# Side-chain swaps in an antibody against a Rieske domain protein

A protein surface with acids and bases side by side poses an awkward problem: a charge that suits one residue may repel its neighbor. This site, on a Rieske domain-containing protein from Caldimicrobium, mixed glutamates, lysines and an arginine with leucines and exposed backbone, mostly in loops. The binder was an antibody Fv.

Target sequence: MKRRDFLKFLGFFSIGFFGFLGLQNLAYLSRPAPKKIFLSKSDLEKIKTLYLGEDFILVKKEIGYLSFSRRCPHLGCKLNFDPERELIVCPCHQSKFTLQGKFLEGPAKKDLRKIPSKLKDEGLEVELT

Starting design: VH: QVQLQESGPGLVAPSQSLSITCTVSGFLLSNAKVNWVRQPPGKGLEWLGMIKEDGTTHYNSALKSRLSISKDNSKSQVFLKMNSLHTDDTARYYCARKYDGEMAYWGQGTTLTVSS VL: DIVLTQSPASLSASVGETVTITCRASGNIKNRLAWYQQKQGKSPQLLVYYARVLWDGVPSRFSGSGSGTQYSLKINSLQPDDFGSYYCQHNYNYPLTFGGGTKLEIK

A model of the two together, with the target as the first chain:
């Protein structure tokens, strides 16, 4: 292989490599915005104690709302609600949490992850992150 | 927004009956448990009983024969009835809503005096 | 019925002191214990539930601890607003019962 051909070969690999890095940066900057879910005033009025969404839990407070991930911090099982004890419970390994999302018992050993929400004139916006 | 307000007769003679009403707002009684608690002057808190969402009741063991708790969901009212009053029943009477497993929201209470 | 025995029945303390109030249950209540504060002439207010979880808005100088039959409420760095009466209460089974109360007074 001639030296000139080897240098051209390295040049092409360098262009490809920096082109790949550029595409990686563009993909990172173009990643989808966090999901936003909206609950109307009429949806909010139907909430008794809490609302179980697909991926979030919305707890009705005296003033406003508190939103958490519906996934157990242990292994990501969908959390459910025990209305008699007013506990958020994981059906997989029986971790238990308060309506404030505080860890009580079980293998999770962590509080529920809070999810941002904004009260607006027409309802509540929940931002899944 | 959660509010509870007790109203009662204030003064009652011994051997008569007590009826106290707890009027609530900011929540539905069909979705909540409501407790009754009393406090004699200068003394501690005494749990009297509770009514569940479905109307099931539980009572203080010592007072069970004299107590009745009922509600009207459509009027947002819970009722405490106590028979055969004694002067020892003189107390401030509270209703309280259970939330997050505990009595988190309380009324201001209403005073009952049992005196001849 | 589960009996809750609070001690002391009363105590005097100065602002800035740390105090501890205890609550003993006649049977295992598995952390189903709450603490309430009652200021003179006011309704009780929830401070701590499930033995150790602070109610929303309660200052972190309050802390609950214990398990089984022995529970405590600790108040660090007493403030003027902390004087009043304190009650433990269980919700493990029916009937619910309160402790006898602890009156916390300014020394």
């Amino acid at each position: 292989m001639k030296r000139r051909d080897f240098l051209k070969f390295l040049g092409f690999f360098s262009i490809g490599f920096f082109g790949f890095l550029g595409l990686q940066n563009l993909a990172y900057l173009s990643r989808p915005a966090p999901k936003k879910i909206f609950l109307s005033k009429s949806d909010l009025e139907k909430i008794k104690t809490l609302y179980l969404g697909e991926d979030f839990i919305l707890v009705k407070k005296e003033i406003g709302y508190l939103s958490f991930s519906r996934r157990c911090p242990h292994l990501g099982c969908k959390l459910n609600f025990d209305p008699e004890r007013e506990l958020i419970v994981c059906p997989c390994h029986q971790s238990k949490f308060t309506l404030q999302g505080k860890f009580l018992e079980g293998p999770a050993k962590k509080d529920l992850r809070k999810i941002p929400s904004k009260l607006k004139d027409e309802g509540l916006e929940v931002e899944l992150t | 927004q959660v509010q509870l307000q007790e109203s009662g007769p204030g003064l009652v003679a011994p051997s008569q009956s007590l009826s106290i009403t707890c009027t609530v707002s900011g929540f539905l009684l069909s979705n909540a448990k409501v407790n009754w608690v009393r406090q004699p002057p200068g003394k501690g808190l005494e749990w009297l009983g509770m009514i569940k969402e479905d109307g099931t009741t539980h009572y203080n063991s010592a007072l069970k024969s004299r107590l009745s708790i009922s509600k009207d969901n459509s009027k947002s009212q819970v009722f405490l009835k106590m028979n055969s009053l004694h002067t020892d029943d003189t107390a401030r009477y509270y209703c309280a809503r259970k939330y997050d497993g505990e009595m988190a929201y309380w009324g201001q209470g209403t005073t009952l005096t049992v005196s001849s | 019925d589960i009996v809750l025995t609070q001690s002391p029945a009363s105590l005097s303390a100065s602002v800035g002191e740390t105090v501890t109030i205890t609550c003993r249950a006649s049977g295992n209540i598995k952390n189903r214990l709450a603490w309430y504060q009652q200021k003179q002439g006011k309704s009780p207010q929830l401070l701590v539930y499930y033995a150790r979880v602070l109610w929303d808005g309660v200052p972190s100088r309050f802390s609950g601890s214990g398990s089984g039959t022995q529970y405590s409420l600790k108040i660090n760095s007493l403030q003027p607003d902390d004087f009043g009466s304190y009650y433990c209460q269980h919700n493990y089974n029916y009937p619910l019962t309160f402790g006898g109360g602890t009156k916390l007074e300014i020394k």

All structures and changes in binding described here were computed, not measured. Numbering ran sequentially along each chain rather than by an antibody convention. Each candidate was made from the template, the best design so far, and compared with it.

## Heavy-chain glycine 101 to tyrosine

Computed binding went down sharply. In CDR-H3, Gly101 had hydrogen-bonded through its backbone to target Glu86. The candidate could not be placed reliably, so its contacts were unknown, but a ring may have been too bulky for so close an approach.

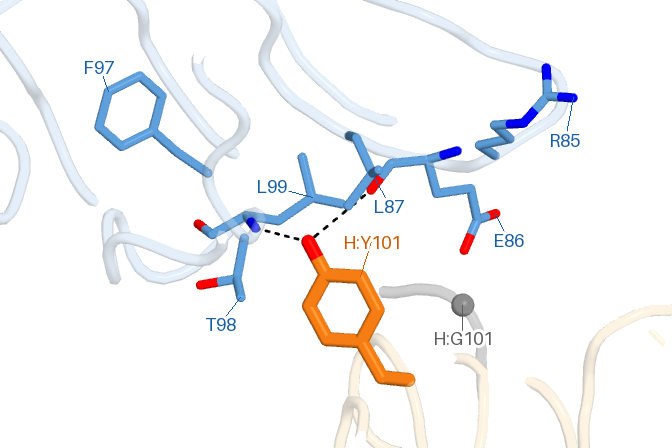
Heavy-chain glycine 101 to tyrosine near target Arg85 and Glu86, with the old side chain gray, the new one orange and target residues blue. In every panel, a dashed line is a polar contact in that particular model; only those that persist from model to model count as bonds in the text.

## Light-chain arginine 32 to glutamine

This candidate came out behind in the prediction. Arg32, in CDR-L1, had sat near the like charge of target Arg85, whereas glutamine hydrogen-bonded to it. That apparent relief did not explain the loss, although heavy-chain Glu53 also came close to another acid, target Glu86.

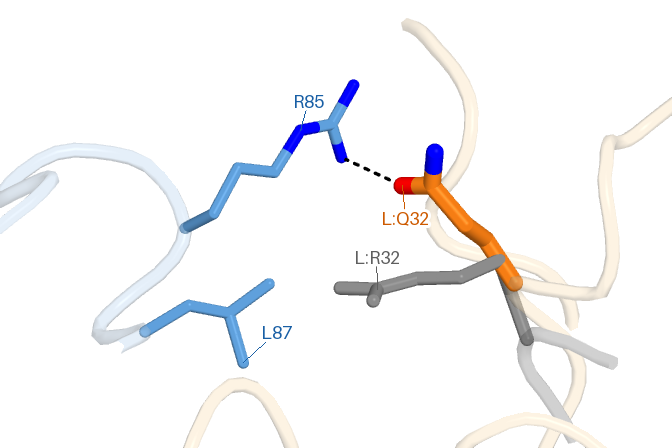
Light-chain arginine 32 to glutamine, with target Arg85 and Leu87.

## Light-chain tyrosine 49 to tryptophan and arginine 52 to glutamate

Predicted affinity fell steeply, and no dependable pose emerged. Framework Tyr49 had rested against target Thr98 and hydrogen-bonded to Gln100, while Arg52 in CDR-L2 had bonded to the backbone of target Phe103 and Leu104. Glutamate cannot donate such bonds and tryptophan is bulkier than tyrosine, so either swap could have been responsible.

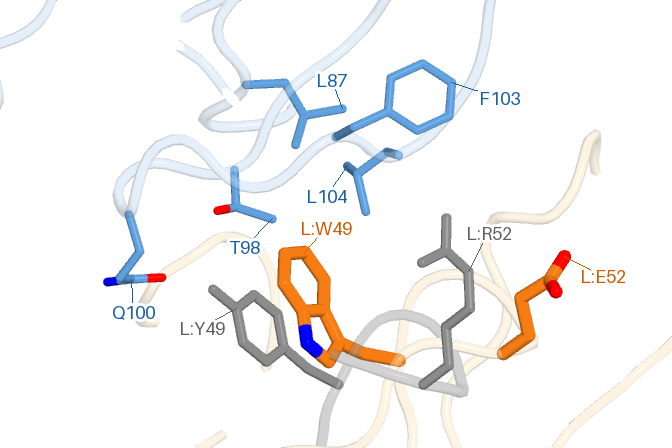
Light-chain tyrosine 49 to tryptophan and arginine 52 to glutamate, with target Thr98, Gln100, Phe103 and Leu104.

## Light-chain tyrosine 50 to methionine

The swap scored far below the template. Tyr50, in CDR-L2, had lain against target Leu104. The new binding mode was uncertain, but a flexible methionine was probably a poor substitute for a flat, rigid ring.

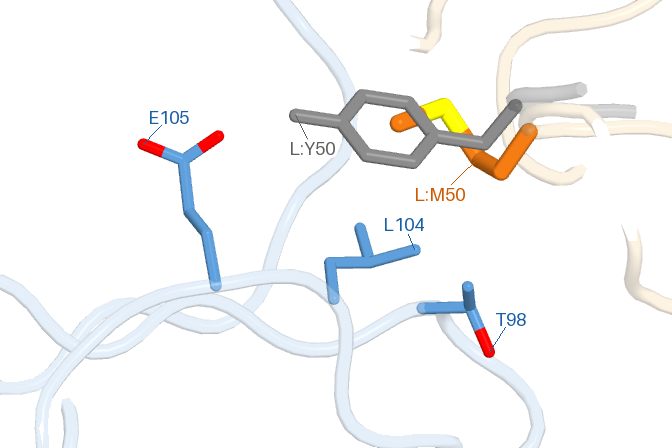
Light-chain tyrosine 50 to methionine, with target Thr98, Leu104 and Glu105.

## Heavy-chain lysine 98 to tyrosine and tyrosine 99 to phenylalanine, light-chain asparagine 91 to glycine

The combination was much inferior by the score and had no trustworthy pose. In CDR-H3, Lys98 had only grazed target Glu84 and Glu86, while Tyr99 had touched target Leu99 and hydrogen-bonded to the Lys60 backbone. Asn91, in CDR-L3, had bonded through its backbone to target Arg85. The swaps removed a charge and a hydroxyl and probably loosened a loop, effects that could not be separated.

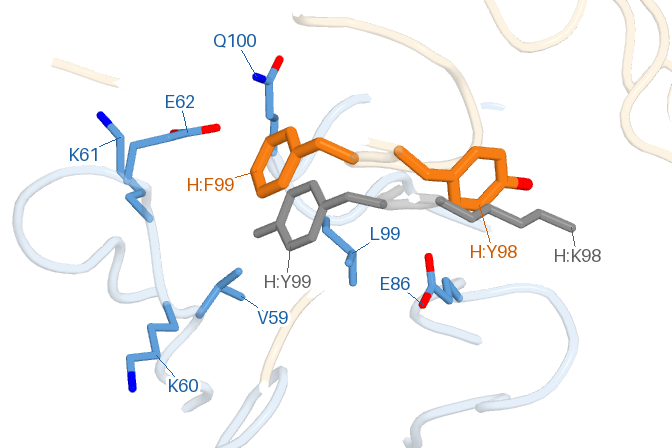
Heavy-chain lysine 98 to tyrosine and tyrosine 99 to phenylalanine, with target Lys60, Glu86 and Leu99.

## Heavy-chain lysine 98 to arginine

Computed binding went up, and this candidate became the template. Where lysine had hardly reached the target, arginine hydrogen-bonded to the backbone of target Glu84. Its longer reach and broad donor group plausibly outweighed the nearby positive charge of target Arg85, although the bond did not persist in every later model.

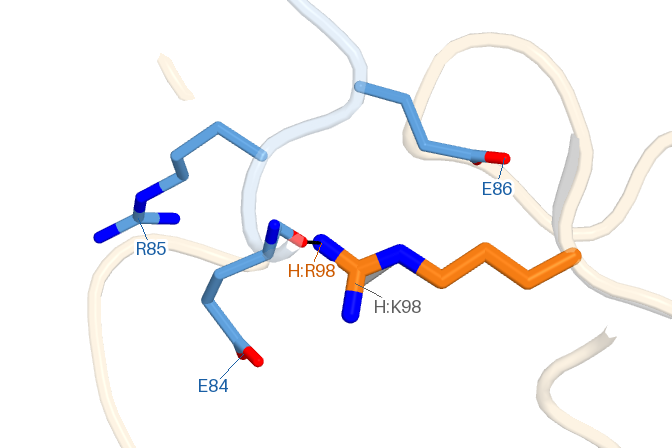
Heavy-chain lysine 98 to arginine, with target Glu84, Arg85 and Glu86.

## Light-chain aspartate 56 to tyrosine and tyrosine 92 to aspartate

The pair came out ahead in the prediction, and both swaps were kept. Position 56, in CDR-L2, traded a salt bridge with target Lys61 for packing against Gln100. Position 92, in CDR-L3, retained its backbone bond to target Arg85 and brought a complementary charge. Light-chain Arg32 also settled against that arginine, and light-chain Leu54 gained a backbone bond to target Gln100. Neither swap could be credited alone.

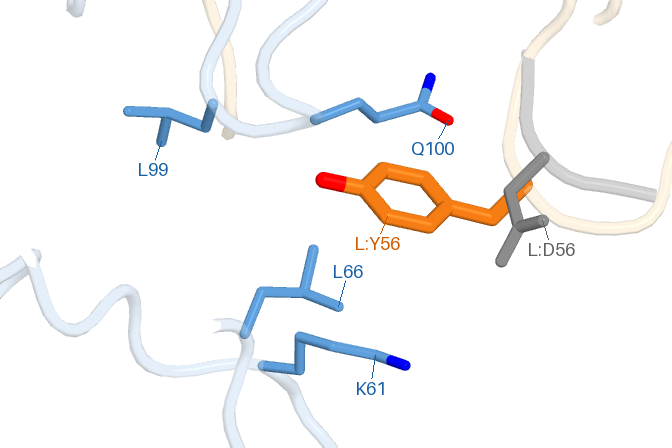
Light-chain aspartate 56 to tyrosine, with target Lys61, Leu66, Leu99 and Gln100.

## Heavy-chain asparagine 31 to aspartate, light-chain alanine 51 to serine and leucine 54 to histidine

Predicted affinity rose, and all three swaps entered the template. In CDR-H1, Asp31 still lay against target Lys48 but added a salt bridge. In CDR-L2, position 51 remained without lasting contact, and His54 preserved the backbone bond to target Gln100. The new charge pair was the likeliest explanation, though it was never tested alone.

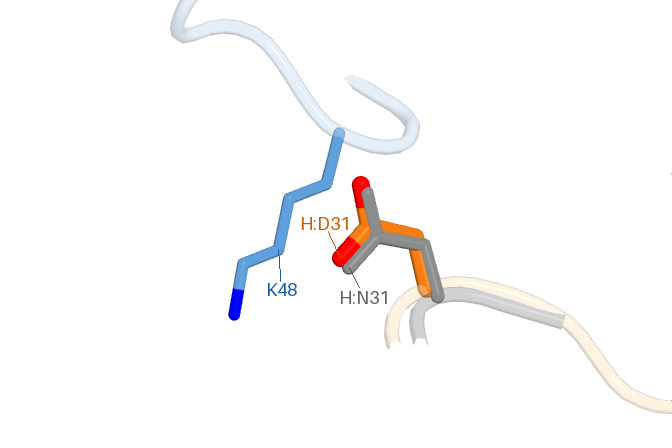
Heavy-chain asparagine 31 to aspartate, with target Lys48.

## Heavy-chain glycine 101 to phenylalanine, light-chain arginine 52 to threonine and tyrosine 94 to aspartate

This candidate fell far behind in the prediction, with its placement unresolved. A ring replaced the glycine bonded to target Glu86, and a short threonine replaced the arginine that had reached the backbone of target Phe103 and Leu104. In CDR-L3, an acid replaced Tyr94, which had hydrogen-bonded to target Glu84, inviting repulsion. Any of these could have hurt.

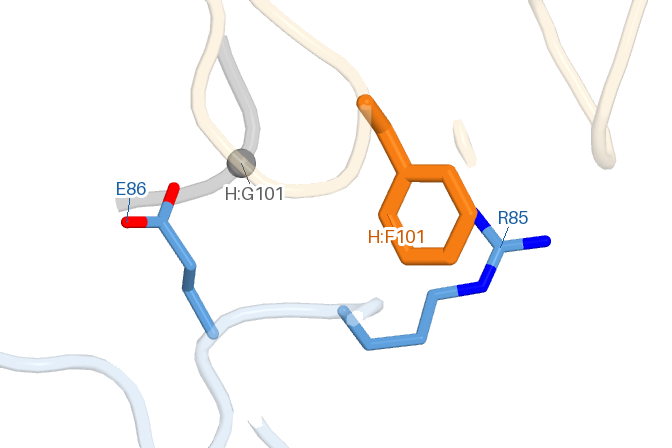
Heavy-chain glycine 101 to phenylalanine, laid onto the earlier design's pose, with target Arg85 and Glu86.

## Heavy-chain glutamate 102 to glutamine

Computed binding stayed about level, and the template was retained. Neither side chain at this CDR-H3 position kept steady contact with the target, which probably explained why losing the charge mattered little.

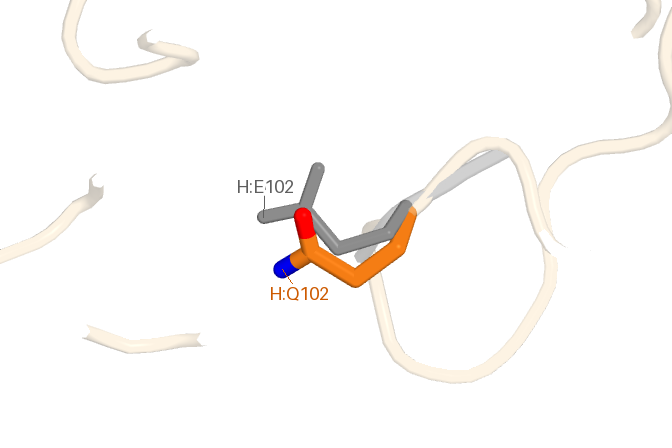
Heavy-chain glutamate 102 to glutamine, with no target residue close enough to be drawn.

## Heavy-chain glycine 101 to tyrosine on the updated template

Predicted affinity dropped heavily. This time the contacts were interpretable: Tyr101 kept the backbone bond to target Glu86 and leaned on Arg85. They did not explain the loss, which might have reflected strain in a loop shape suited to glycine.

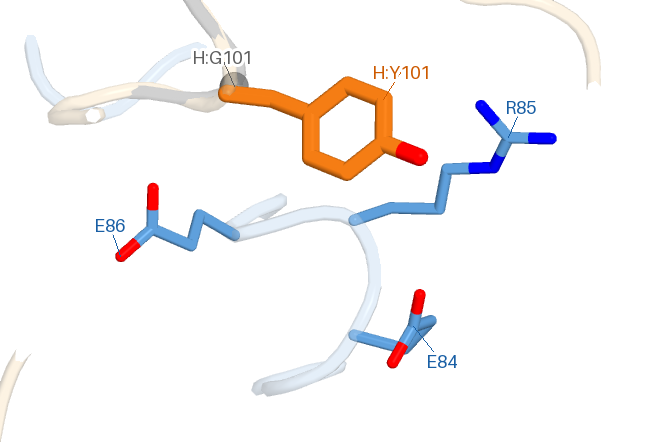
Heavy-chain glycine 101 to tyrosine, with target Glu84, Arg85 and Glu86.

## Heavy-chain glycine 101 to tyrosine and glutamate 102 to glutamine

Together these scored far below the template. Tyr101 held the bond to target Glu86 and both touched and hydrogen-bonded to Arg85, while Gln102 stayed out of steady contact. Heavy-chain Arg98 gained bonds to target Glu84 and Glu86, but heavy-chain Asp100 lost its packing against target Thr98. The added bonds evidently did not offset the cost of replacing glycine.

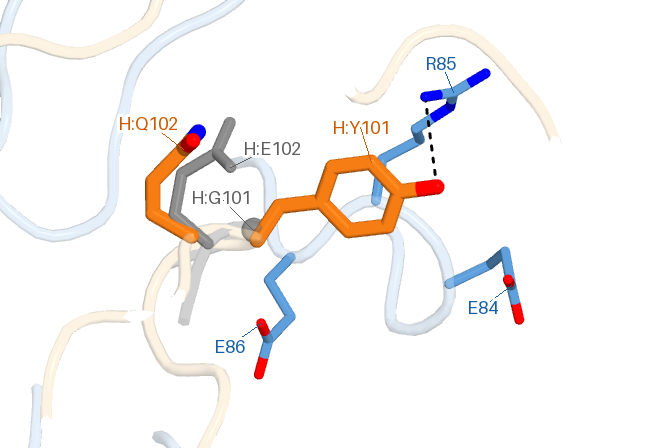
Heavy-chain glycine 101 to tyrosine and glutamate 102 to glutamine, with target Glu84, Arg85 and Glu86.

## Heavy-chain glycine 101 to tyrosine and light-chain leucine 96 to tryptophan

The candidate was inferior by the score, though less so than with tyrosine alone. Tyr101 contacted target Glu84, Arg85 and Glu86, but heavy-chain Lys33 lost target Pro83 and Glu84, and heavy-chain Asp100 lost target Thr98. The ring seemed to gain contacts at its neighbors' expense. Position 96, in CDR-L3, had no lasting target contact before or after, so any softening by tryptophan was presumably indirect.

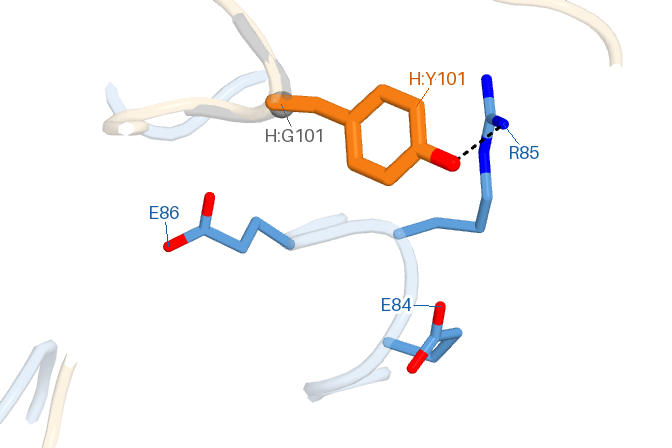
Heavy-chain glycine 101 to tyrosine, with target Glu84, Arg85 and Glu86.

## Heavy-chain arginine 98 to isoleucine, light-chain arginine 32 to glutamine and tyrosine 49 to leucine

Computed binding went down. Removing both arginines ended their like-charge encounters with target Arg85, but Ile98 only brushed target Glu86, and Gln32 gave up close packing on Arg85. Leu49 scarcely reached target Thr98 and Gln100, losing tyrosine's hydrogen bond, and heavy-chain Asp100 also slipped off Thr98. Lost contact probably outweighed the reduced repulsion.

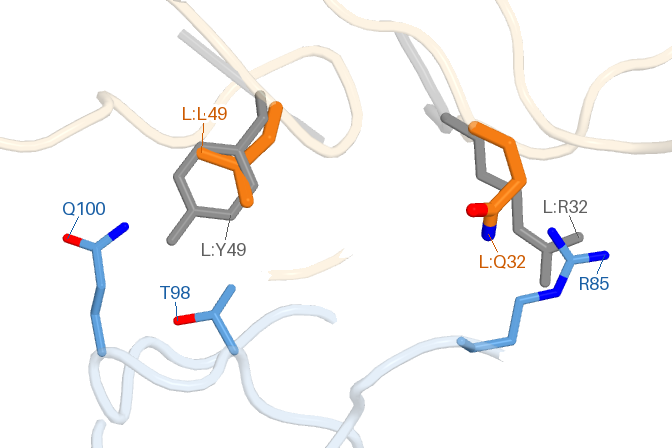
Light-chain tyrosine 49 to leucine and arginine 32 to glutamine, with target Arg85, Thr98 and Gln100.

## Heavy-chain aspartate 100 to phenylalanine and tyrosine 105 to lysine, light-chain histidine 54 to tyrosine

Predicted affinity fell by a wide margin. In CDR-H3, Asp100 had hydrogen-bonded to target Glu86 and the Leu99 backbone; phenylalanine lost those bonds and instead packed against target Val59, Leu99 and Gln100. Lys105, also in CDR-H3, exchanged packing on target Glu62 for a salt bridge, and Tyr54 kept the backbone bond to target Gln100. Heavy-chain Tyr99 shifted from target Leu99 toward Glu62, and heavy-chain Lys33 lost its contacts. This suggested a disturbed fit, without isolating the cause.

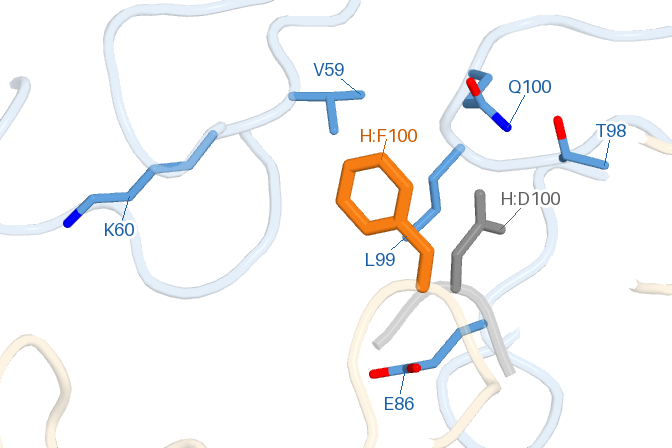
Heavy-chain aspartate 100 to phenylalanine, with target Val59, Glu86, Leu99 and Gln100.

## Heavy-chain tyrosine 105 to arginine and light-chain histidine 54 to asparagine

These swaps came out behind in the prediction. Arg105 kept the packing against target Glu62 and added a salt bridge, while Asn54 retained the backbone bond to target Gln100. The only contact lost was between light-chain Val53 and target Thr98, which left the decline poorly explained.

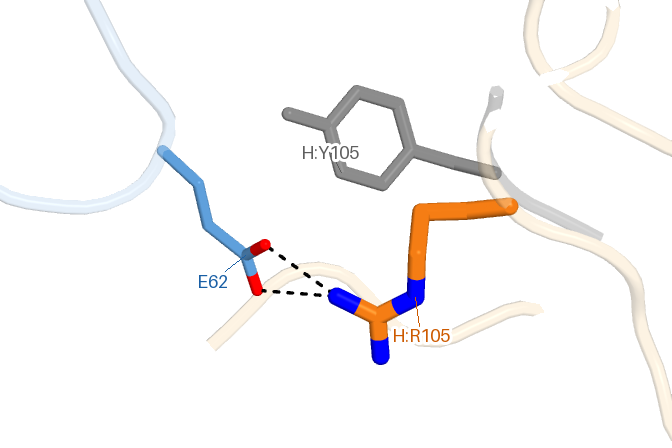
Heavy-chain tyrosine 105 to arginine, with target Glu62.

## The resulting design

The best design carried heavy-chain Asp31 and Arg98 with light-chain Ser51, His54, Tyr56 and Asp92. It scored far above the start, and its interface was predicted with confidence.

Final design: VH: QVQLQESGPGLVAPSQSLSITCTVSGFLLSDAKVNWVRQPPGKGLEWLGMIKEDGTTHYNSALKSRLSISKDNSKSQVFLKMNSLHTDDTARYYCARRYDGEMAYWGQGTTLTVSS VL: DIVLTQSPASLSASVGETVTITCRASGNIKNRLAWYQQKQGKSPQLLVYYSRVHWYGVPSRFSGSGSGTQYSLKINSLQPDDFGSYYCQHNDNYPLTFGGGTKLEIK

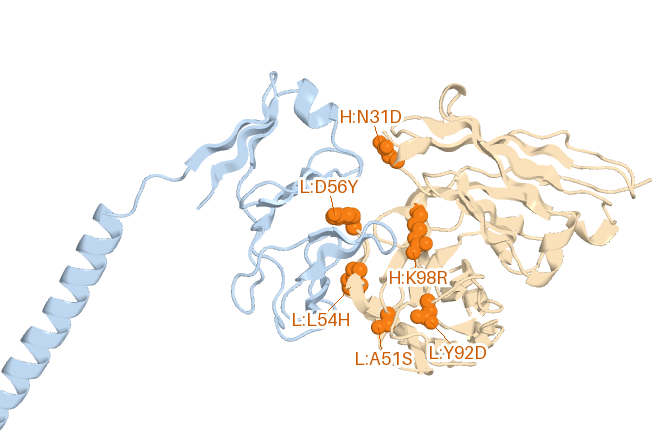
The whole final complex, with the target pale blue, the binder pale orange and side chains that differ from the start as orange spheres.

## What the target asked of a binder

The predictions favored a close fit to target Glu84, Arg85 and Glu86 and to the stretch from Thr98 to Glu105. On the heavy chain, that meant arginine at 98 and glycine at 101, with Tyr99 and Asp100 retained for hydrogen bonds to the target backbone. Heavy-chain Asp31 and Lys52 supplied opposite charges to target Lys48 and Glu84.

On the light chain, the predictions favored a ring at 50 against target Leu104 and Arg32 beside target Arg85, despite their like charges. Tyr49 and the long donor Arg52 were best retained, and Tyr56 and Asp92 were favored as a pair, though all four were only tested in combinations.

The clearest thing to avoid was an aromatic ring at heavy-chain 101. Candidates that replaced heavy-chain Asp100 with a ring, or heavy-chain Tyr105 with a base, also scored lower. An extra salt bridge or hydrogen bond did not reliably raise predicted affinity, and the gains came with the CDR-H3 bonds to target Glu86 and Leu99 left in place.